Q: The site on this target, a transposase IS110-like N-terminal domain-containing protein, features a tyrosine on an exposed strand. How does the starting nanobody meet it?

The target sequence is: MIYAGIDVAKDKHDCFITNSDGEVLFKAFTIQNNRDGFDDLFQKISSVTEDLAKVKVGLEATGHYSYNLLGYLVDKGLTTYVINPLHTNLYRKSLSLRKTKTDKVDARTIASMIMSDVNLKS

The starting nanobody is: EVQLVESGGGVVQPGGSLRLSCAASGFTLSGVPVYWYRQAAGIERELIASIISGPSSFYVDSVKGRFTISRDNSENTMYLQMNSLRAEDTGLYYCAALGMTYLGRLGKFNLYWGQGTLVTVSS

Computed backbone of the complex, before any changes:
């Protein structure tokens, strides 16, 4: 299984790709929020597997900035998830007393959360 | 049941205009990202226009300034106004909507597709 976490922003997205053994296949990298960026992400995913059914893509709670990427990924045949907003809100509330730039959930953490929940579901 | 039904395709001369419609049933169109895709013969279908949020729309360069995506929430229908049509605009046009189903802690994204409507631009 291949897991990709995506941290969505307005003009760019941070991505992280790992396998089910915890091996980092691509350390955190950035794509533009356009077709060239989407093709870059897809090329990286395709370079680590020929079977797209083995890939699970995850985002933390989506804003409208992610919708073209989401349409692209699902059209390419990639199973794509968002972490339930209620879970995300509880996680952020547990961090709300901290004033650090490390309080947000990053792409690595998103990949790990998807991997954990998908494995428990199956 | 979620359905999308396209209509308004046909044969038109170069420089002509067409308006495609996509009627949605089984869900409310106003709350979801919506798209128009185009598939020419022998080519992978491609996104050409989308409504990302409320007033915000996206167009690929090849249709920008010629095509207009819109949504009528009172009729639960979206449209693609196509002006200044060219031979390369010939193809099957699909509407799509991005849906999500919650599965415990995860929401799984799915695309819902119409059946497609054929547009032929020829003299």
């Amino acid at each position: 299984m291949i897991y990709a976490g995506i941290d969505v922003a307005k003009d760019k997205h941070d991505c992280f790709i790992t396998n089910s053994d915890g091996e980092v296949l691509f350390k955190a990298f950035t794509i533009q929020n356009n077709r060239d960026g989407f093709d870059d992400l897809f090329q990286k995913i395709s370079s680590v597997t020929e079977d797209l059914a083995k890939v699970k893509v995850g985002l933390e709670a989506t804003g409208h900035y992610s919708y073209n990427l989401l349409g692209y990924l699902v059209d390419k045949g990639l199973t794509t998830y968002v972490i339930n907003p209620l879970h995300t809100n509880l996680y952020r509330k547990s961090l709300s007393l901290r004033k650090t730039k490390t309080d947000k959930v990053d792409a690595r953490t998103i990949a790990s959360m998807i991997m954990s929940d998908v494995n428990l579901k199956s | 049941e979620v359905q999308l039904v396209e209509s308004g395709g046909g044969v038109v001369q170069p420089g002509g205009s067409l308006r495609l419609s996509c009627a949605a049933s089984g869900f409310t169109l106003s709350g979801v990202p919506v798209y128009w895709y185009r598939q020419a013969a022998g080519i992978e279908r491609e996104l050409i226009a989308s409504i990302i949020s409320g007033p915000s729309s996206f167009y690929v360069d090849s249709v920008k300034g010629r095509f207009t995506i819109s949504r009528d929430n009172s009729e639960n229908t979206m449209y693609l106004q196509m002006n200044s049509l060219r031979a390369e605009d010939t193809g099957l046009y699909y509407c799509a909507a991005l849906g999500m189903t919650y599965l415990g802690r995860l929401g799984k994204f799915n695309l819902y597709w119409g059946q497609g409507t054929l547009v032929t631009v020829s003299s």

A: That is target Y81, with each chain numbered sequentially rather than by an antibody scheme. The binder's CDR3 lies against it and forms backbone hydrogen bonds with target T80, V82 and N84. CDR1, CDR2 and the framework meet the helical stretch from target H64 to K76. All structures and outcomes here come from computation, not from laboratory measurement.

Q: Call the best design so far the template. What does F58H+L106M do to it?

A: Binder F58 in CDR2 grazes target N68, and L106 in CDR3 rests on target Y81 and I83. The calculation disfavors the pair. With no reliable pose for this design, contacts cannot explain the loss, and neither swap can be blamed alone.

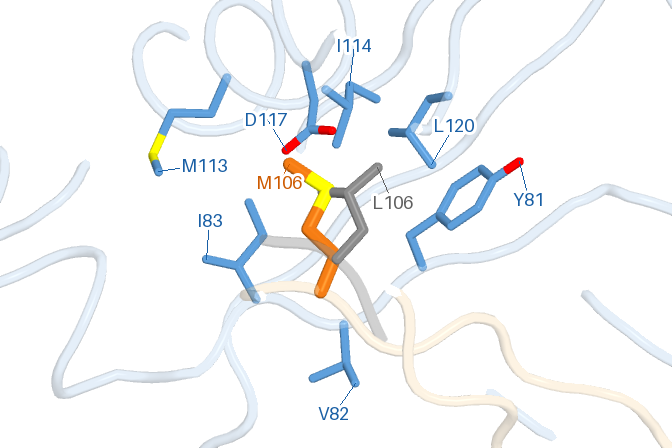
L106M beside target Y81, I83, I114 and D117, with the old side chain gray, the new one orange and target residues blue. These views use one predicted model apiece and draw its polar contacts as dashes; the description keeps to bonds found in a majority of the models.

Q: What about Y35F in CDR1?

A: Binder Y35 hydrogen-bonds to the backbone of target Y67. The swap is expected to reduce affinity, and the binder's placement becomes uncertain. Phenylalanine lacks only the hydroxyl, so that bond probably matters.

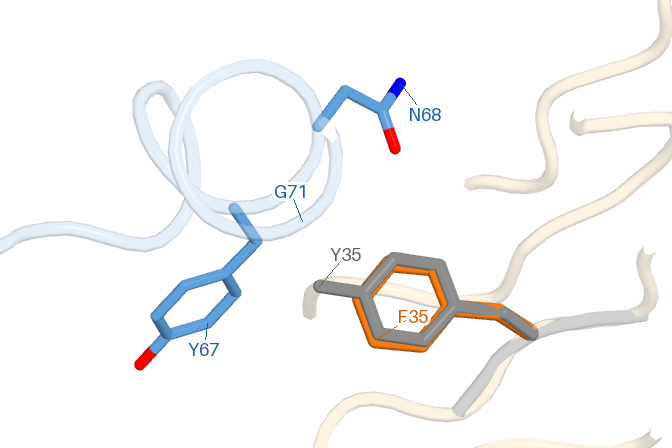
Y35F laid onto the template's pose, near target Y67, N68 and G71.

Q: And L103S in CDR3?

A: Binder L103 has no consistent contact with the target. The calculation favors serine, and this design becomes the template. The S103 backbone hydrogen-bonds to target K121, while binder S53 gains a hydrogen bond to target H64. A small polar residue may help the loop settle where leucine has little to bury itself against.

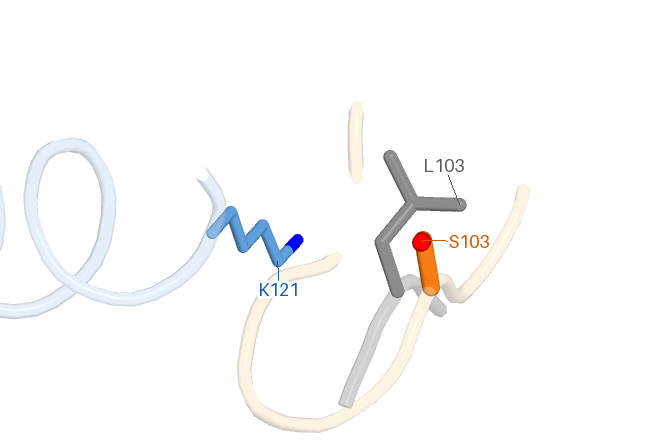
L103S beside target K121.

Q: How does F109L+L111R fare?

A: In CDR3, F109 sits against target L70, T80, Y81 and V82 and pairs its backbone with T80. Binder L111 touches target G71, V74 and D75. Predicted affinity falls, so the template stays. No dependable pose emerges. Shrinking the ring or adding a charge could disturb this largely nonpolar patch, but the effects are not separated.

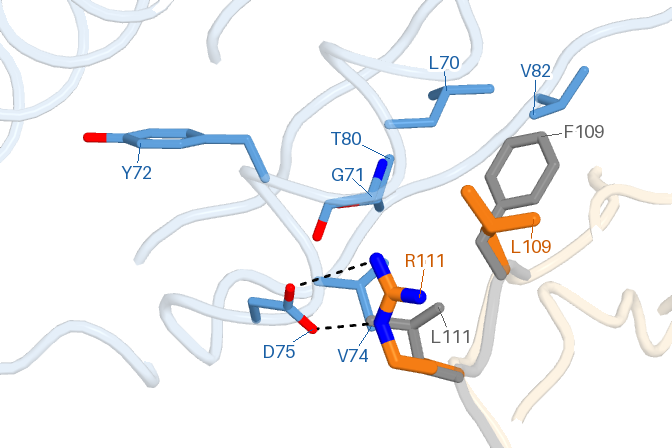
F109L+L111R among target L70, V74, D75, T80 and V82.

Q: What happens with M100V?

A: Binder M100 in CDR3 leans on target V82. Valine is expected to enhance affinity and is carried forward. It only brushes V82, but binder Y102 now reaches that residue, L98 meets target Y67 and F109 meets target T62. Binder S53 stops resting against target H64. The shorter side chain may leave its neighbors room to fit more closely.

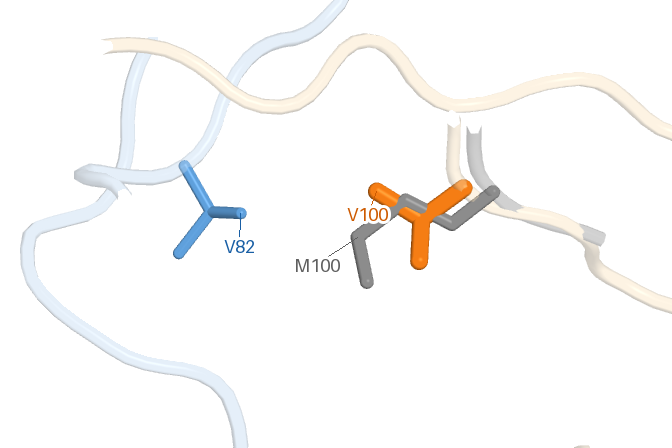
M100V beside target V82.

Q: And I52Y in CDR2?

A: Binder I52 lies against target H64 and Y67. Tyrosine is favored by the calculation and joins the template. In this design it touches only Y67, and binder L98 loses its own contact there. Contact between aromatic rings may help, but these changes do not clearly explain the gain.

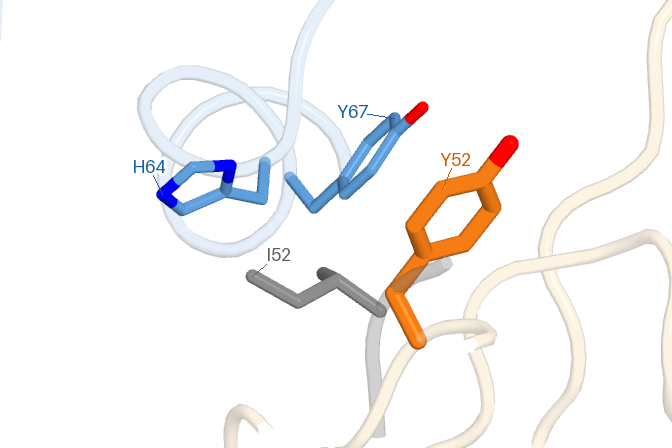
I52Y beside target H64 and Y67.

Q: What does L106E+K108I do in CDR3?

A: Binder L106 now contacts target Y81, I114 and D117, and binder K108 lies along Y81. The calculation strongly disfavors this design. I108 still touches Y81, but E106 brings a negative charge close to D117, and the bond from binder S103 to target K121 disappears. A salt bridge to target R35 also shifts from binder E44 to E46. Repulsion is a plausible cause, though K108I may contribute.

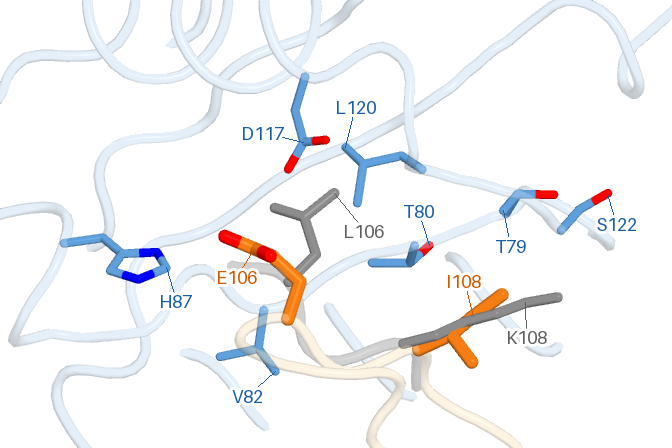
L106E+K108I near target T79, T80, V82 and D117.

Q: How about Y35W?

A: Binder Y35 both rests on target Y67 and bonds to its backbone. A large drop in affinity is predicted, with no trustworthy pose. Tryptophan, like phenylalanine, lacks the hydroxyl, and its bulk may also crowd the helix.

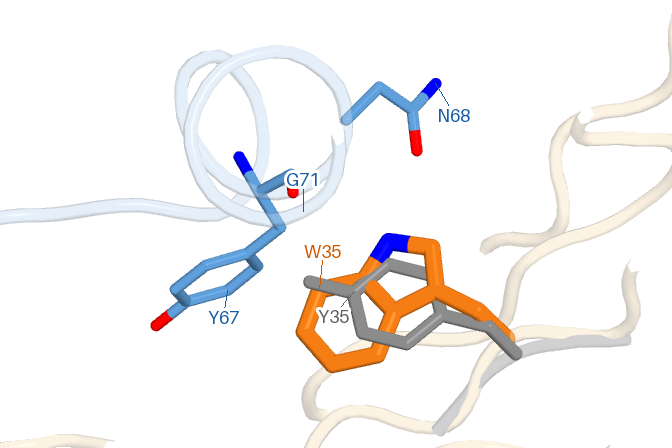
Y35W laid onto the template's pose, near target Y67, N68 and G71.

Q: What about L106K?

A: The template still has leucine against target Y81, I114 and D117. Lysine is expected to reduce affinity sharply. It keeps Y81 and forms a salt bridge with D117, but gives up I114. Binder S103 loses its bond to target K121, and F109 loses contact with target T62. Even a complementary charge seems a poor trade for nonpolar contact here.

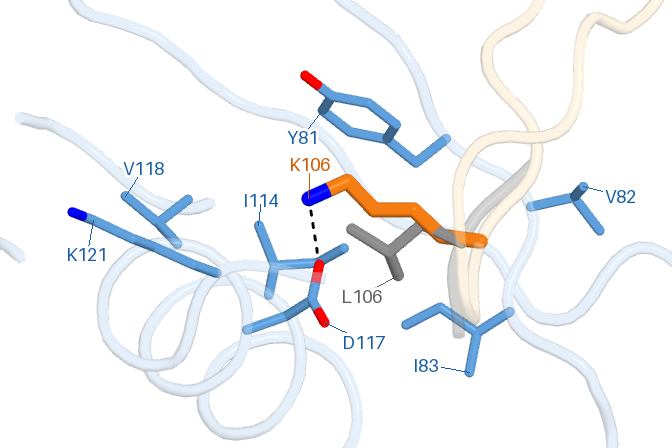
L106K among target Y81, I114, D117 and K121.

Q: And L106Y?

A: Replacing that same leucine, with its contacts to target Y81, I114 and D117, leaves predicted affinity about unchanged, so the template stays. Tyrosine touches target Y81, I83 and D117 and hydrogen-bonds to D117, while binder S103 loses its bond to K121. The gains and losses may cancel.

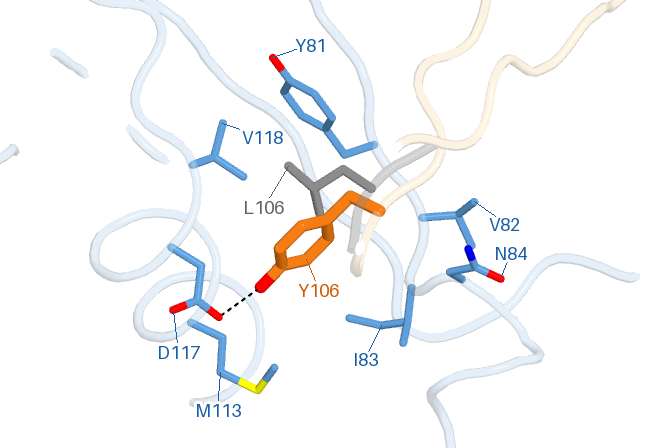
L106Y among target Y81, I83 and D117.

Q: What does L106F give?

A: Again the comparison is with leucine on target Y81, I114 and D117. The calculation has no real preference, and leucine remains. Phenylalanine keeps those partners and adds target I83 and L120, but the binder's S103 bond is lost here too. The position appears to accept a large uncharged side chain without rewarding the extra size.

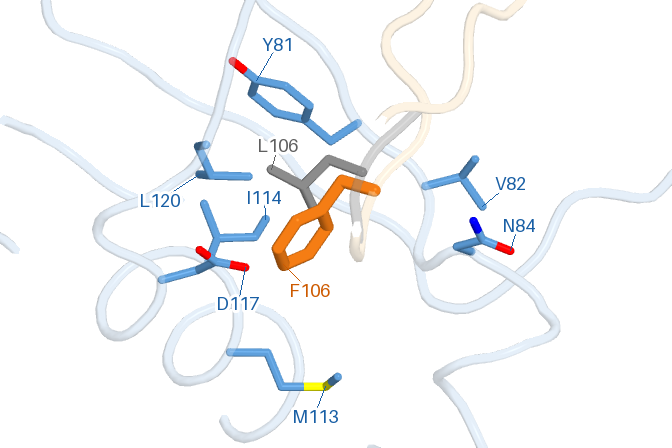
L106F among target Y81, I114, D117 and L120.

Q: How does F58Y compare?

A: Binder F58 now rests against target N68. The swap is essentially neutral in the calculation and is not kept. Tyrosine makes the same contact, while binder E44 loses its salt bridge to target R35. The added hydroxyl seems to find no partner.

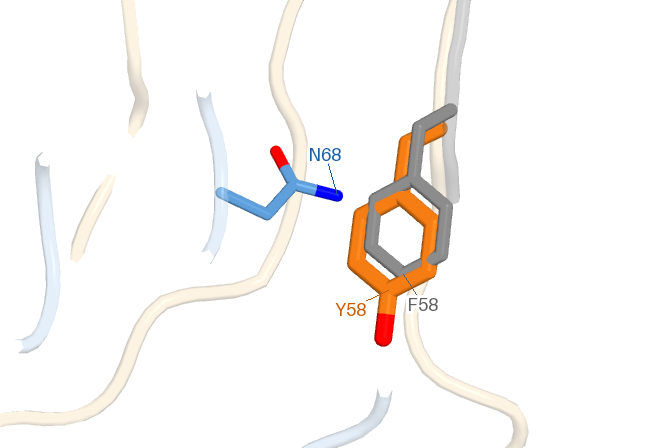
F58Y beside target N68.

Q: What about G107D in CDR3?

A: Binder G107 hydrogen-bonds to target V82, backbone to backbone. Aspartate is heavily disfavored by the calculation, and the binder cannot be placed with confidence. Such close backbone pairing probably leaves little room for a side chain.

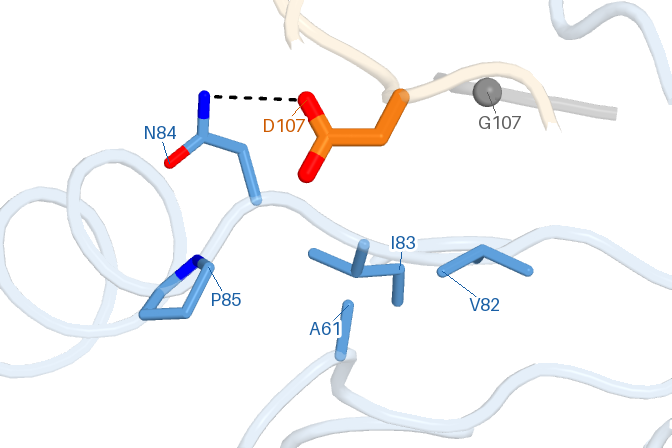
G107D near target V82, I83, N84 and P85.

Q: And P55G+G99I?

A: Neither P55 in CDR2 nor G99 in CDR3 makes lasting contact with the target. Together the swaps are expected to enhance affinity, and both enter the template. The new residues make no lasting contact either, so contacts leave the gain unexplained. Altered loop shape or flexibility is possible, and neither swap can take the credit alone.

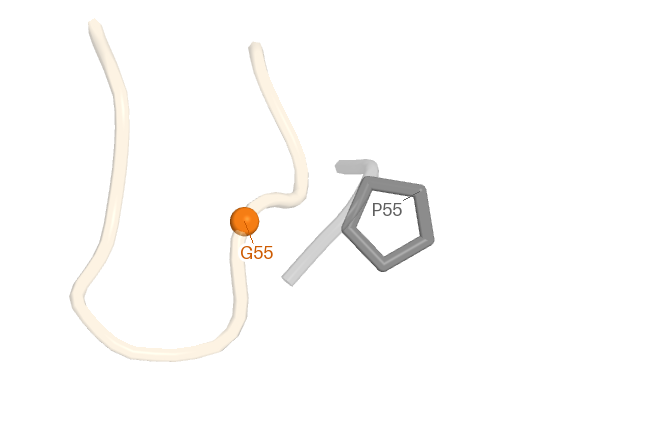
P55G, with no target residue close enough to be drawn.

Q: What does G107Y do?

A: Binder G107 still pairs with the backbone of target V82. Tyrosine is expected to reduce affinity greatly, so glycine stays. Y107 preserves the bond and presses against target V82 and N84, but binder Y102 loses its contacts with target V82, N84 and P85. The ring seems to displace Y102, which, along with the aspartate result, suggests that space is tight.

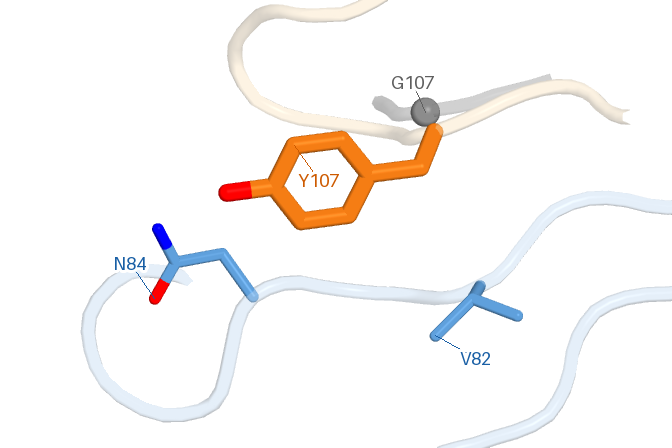
G107Y beside target V82 and N84.

Q: Which design ranks highest overall?

A: The one carrying I52Y+P55G+G99I+M100V+L103S. The calculation strongly favors it over the start, and its interface is predicted with confidence.

Its sequence is: EVQLVESGGGVVQPGGSLRLSCAASGFTLSGVPVYWYRQAAGIERELIASIYSGGSSFYVDSVKGRFTISRDNSENTMYLQMNSLRAEDTGLYYCAALIVTYSGRLGKFNLYWGQGTLVTVSS

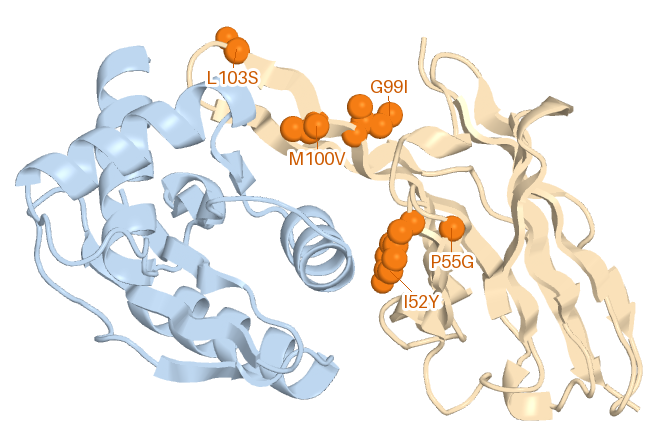
The whole final complex, with the target pale blue, the binder pale orange and side chains that differ from the start as orange spheres.

Q: What does this target want from a binder?

A: The predictions favor a CDR3 whose backbone pairs with target T80, V82 and N84, through binder F109, G107 and R105 respectively. They prefer glycine at 107 and a sizable uncharged side chain at 106, where leucine, phenylalanine and tyrosine fare alike. In the best design, the ring of binder F109 covers the patch around target L70 and Y81, L111 meets target V74, and Y102 lies over target V82, N84 and P85. Nearby, the smaller valine at binder position 100 and serine at 103 are favored, as is G55 together with I99, away from the contacts.

Along the target's helical face, the predictions favor binder tyrosines at 35, for the bond to the Y67 backbone, and at 52, which in the final design touches target H64 and Y67 and hydrogen-bonds to N68. Framework charges complement the target, with binder E44 pairing with R35 and K76, and binder R45 with D75, though no swap tests them directly.

The predictions argue against either charge at binder position 106, a side chain at 107, losing the hydroxyl at 35, and the combination F109L+L111R.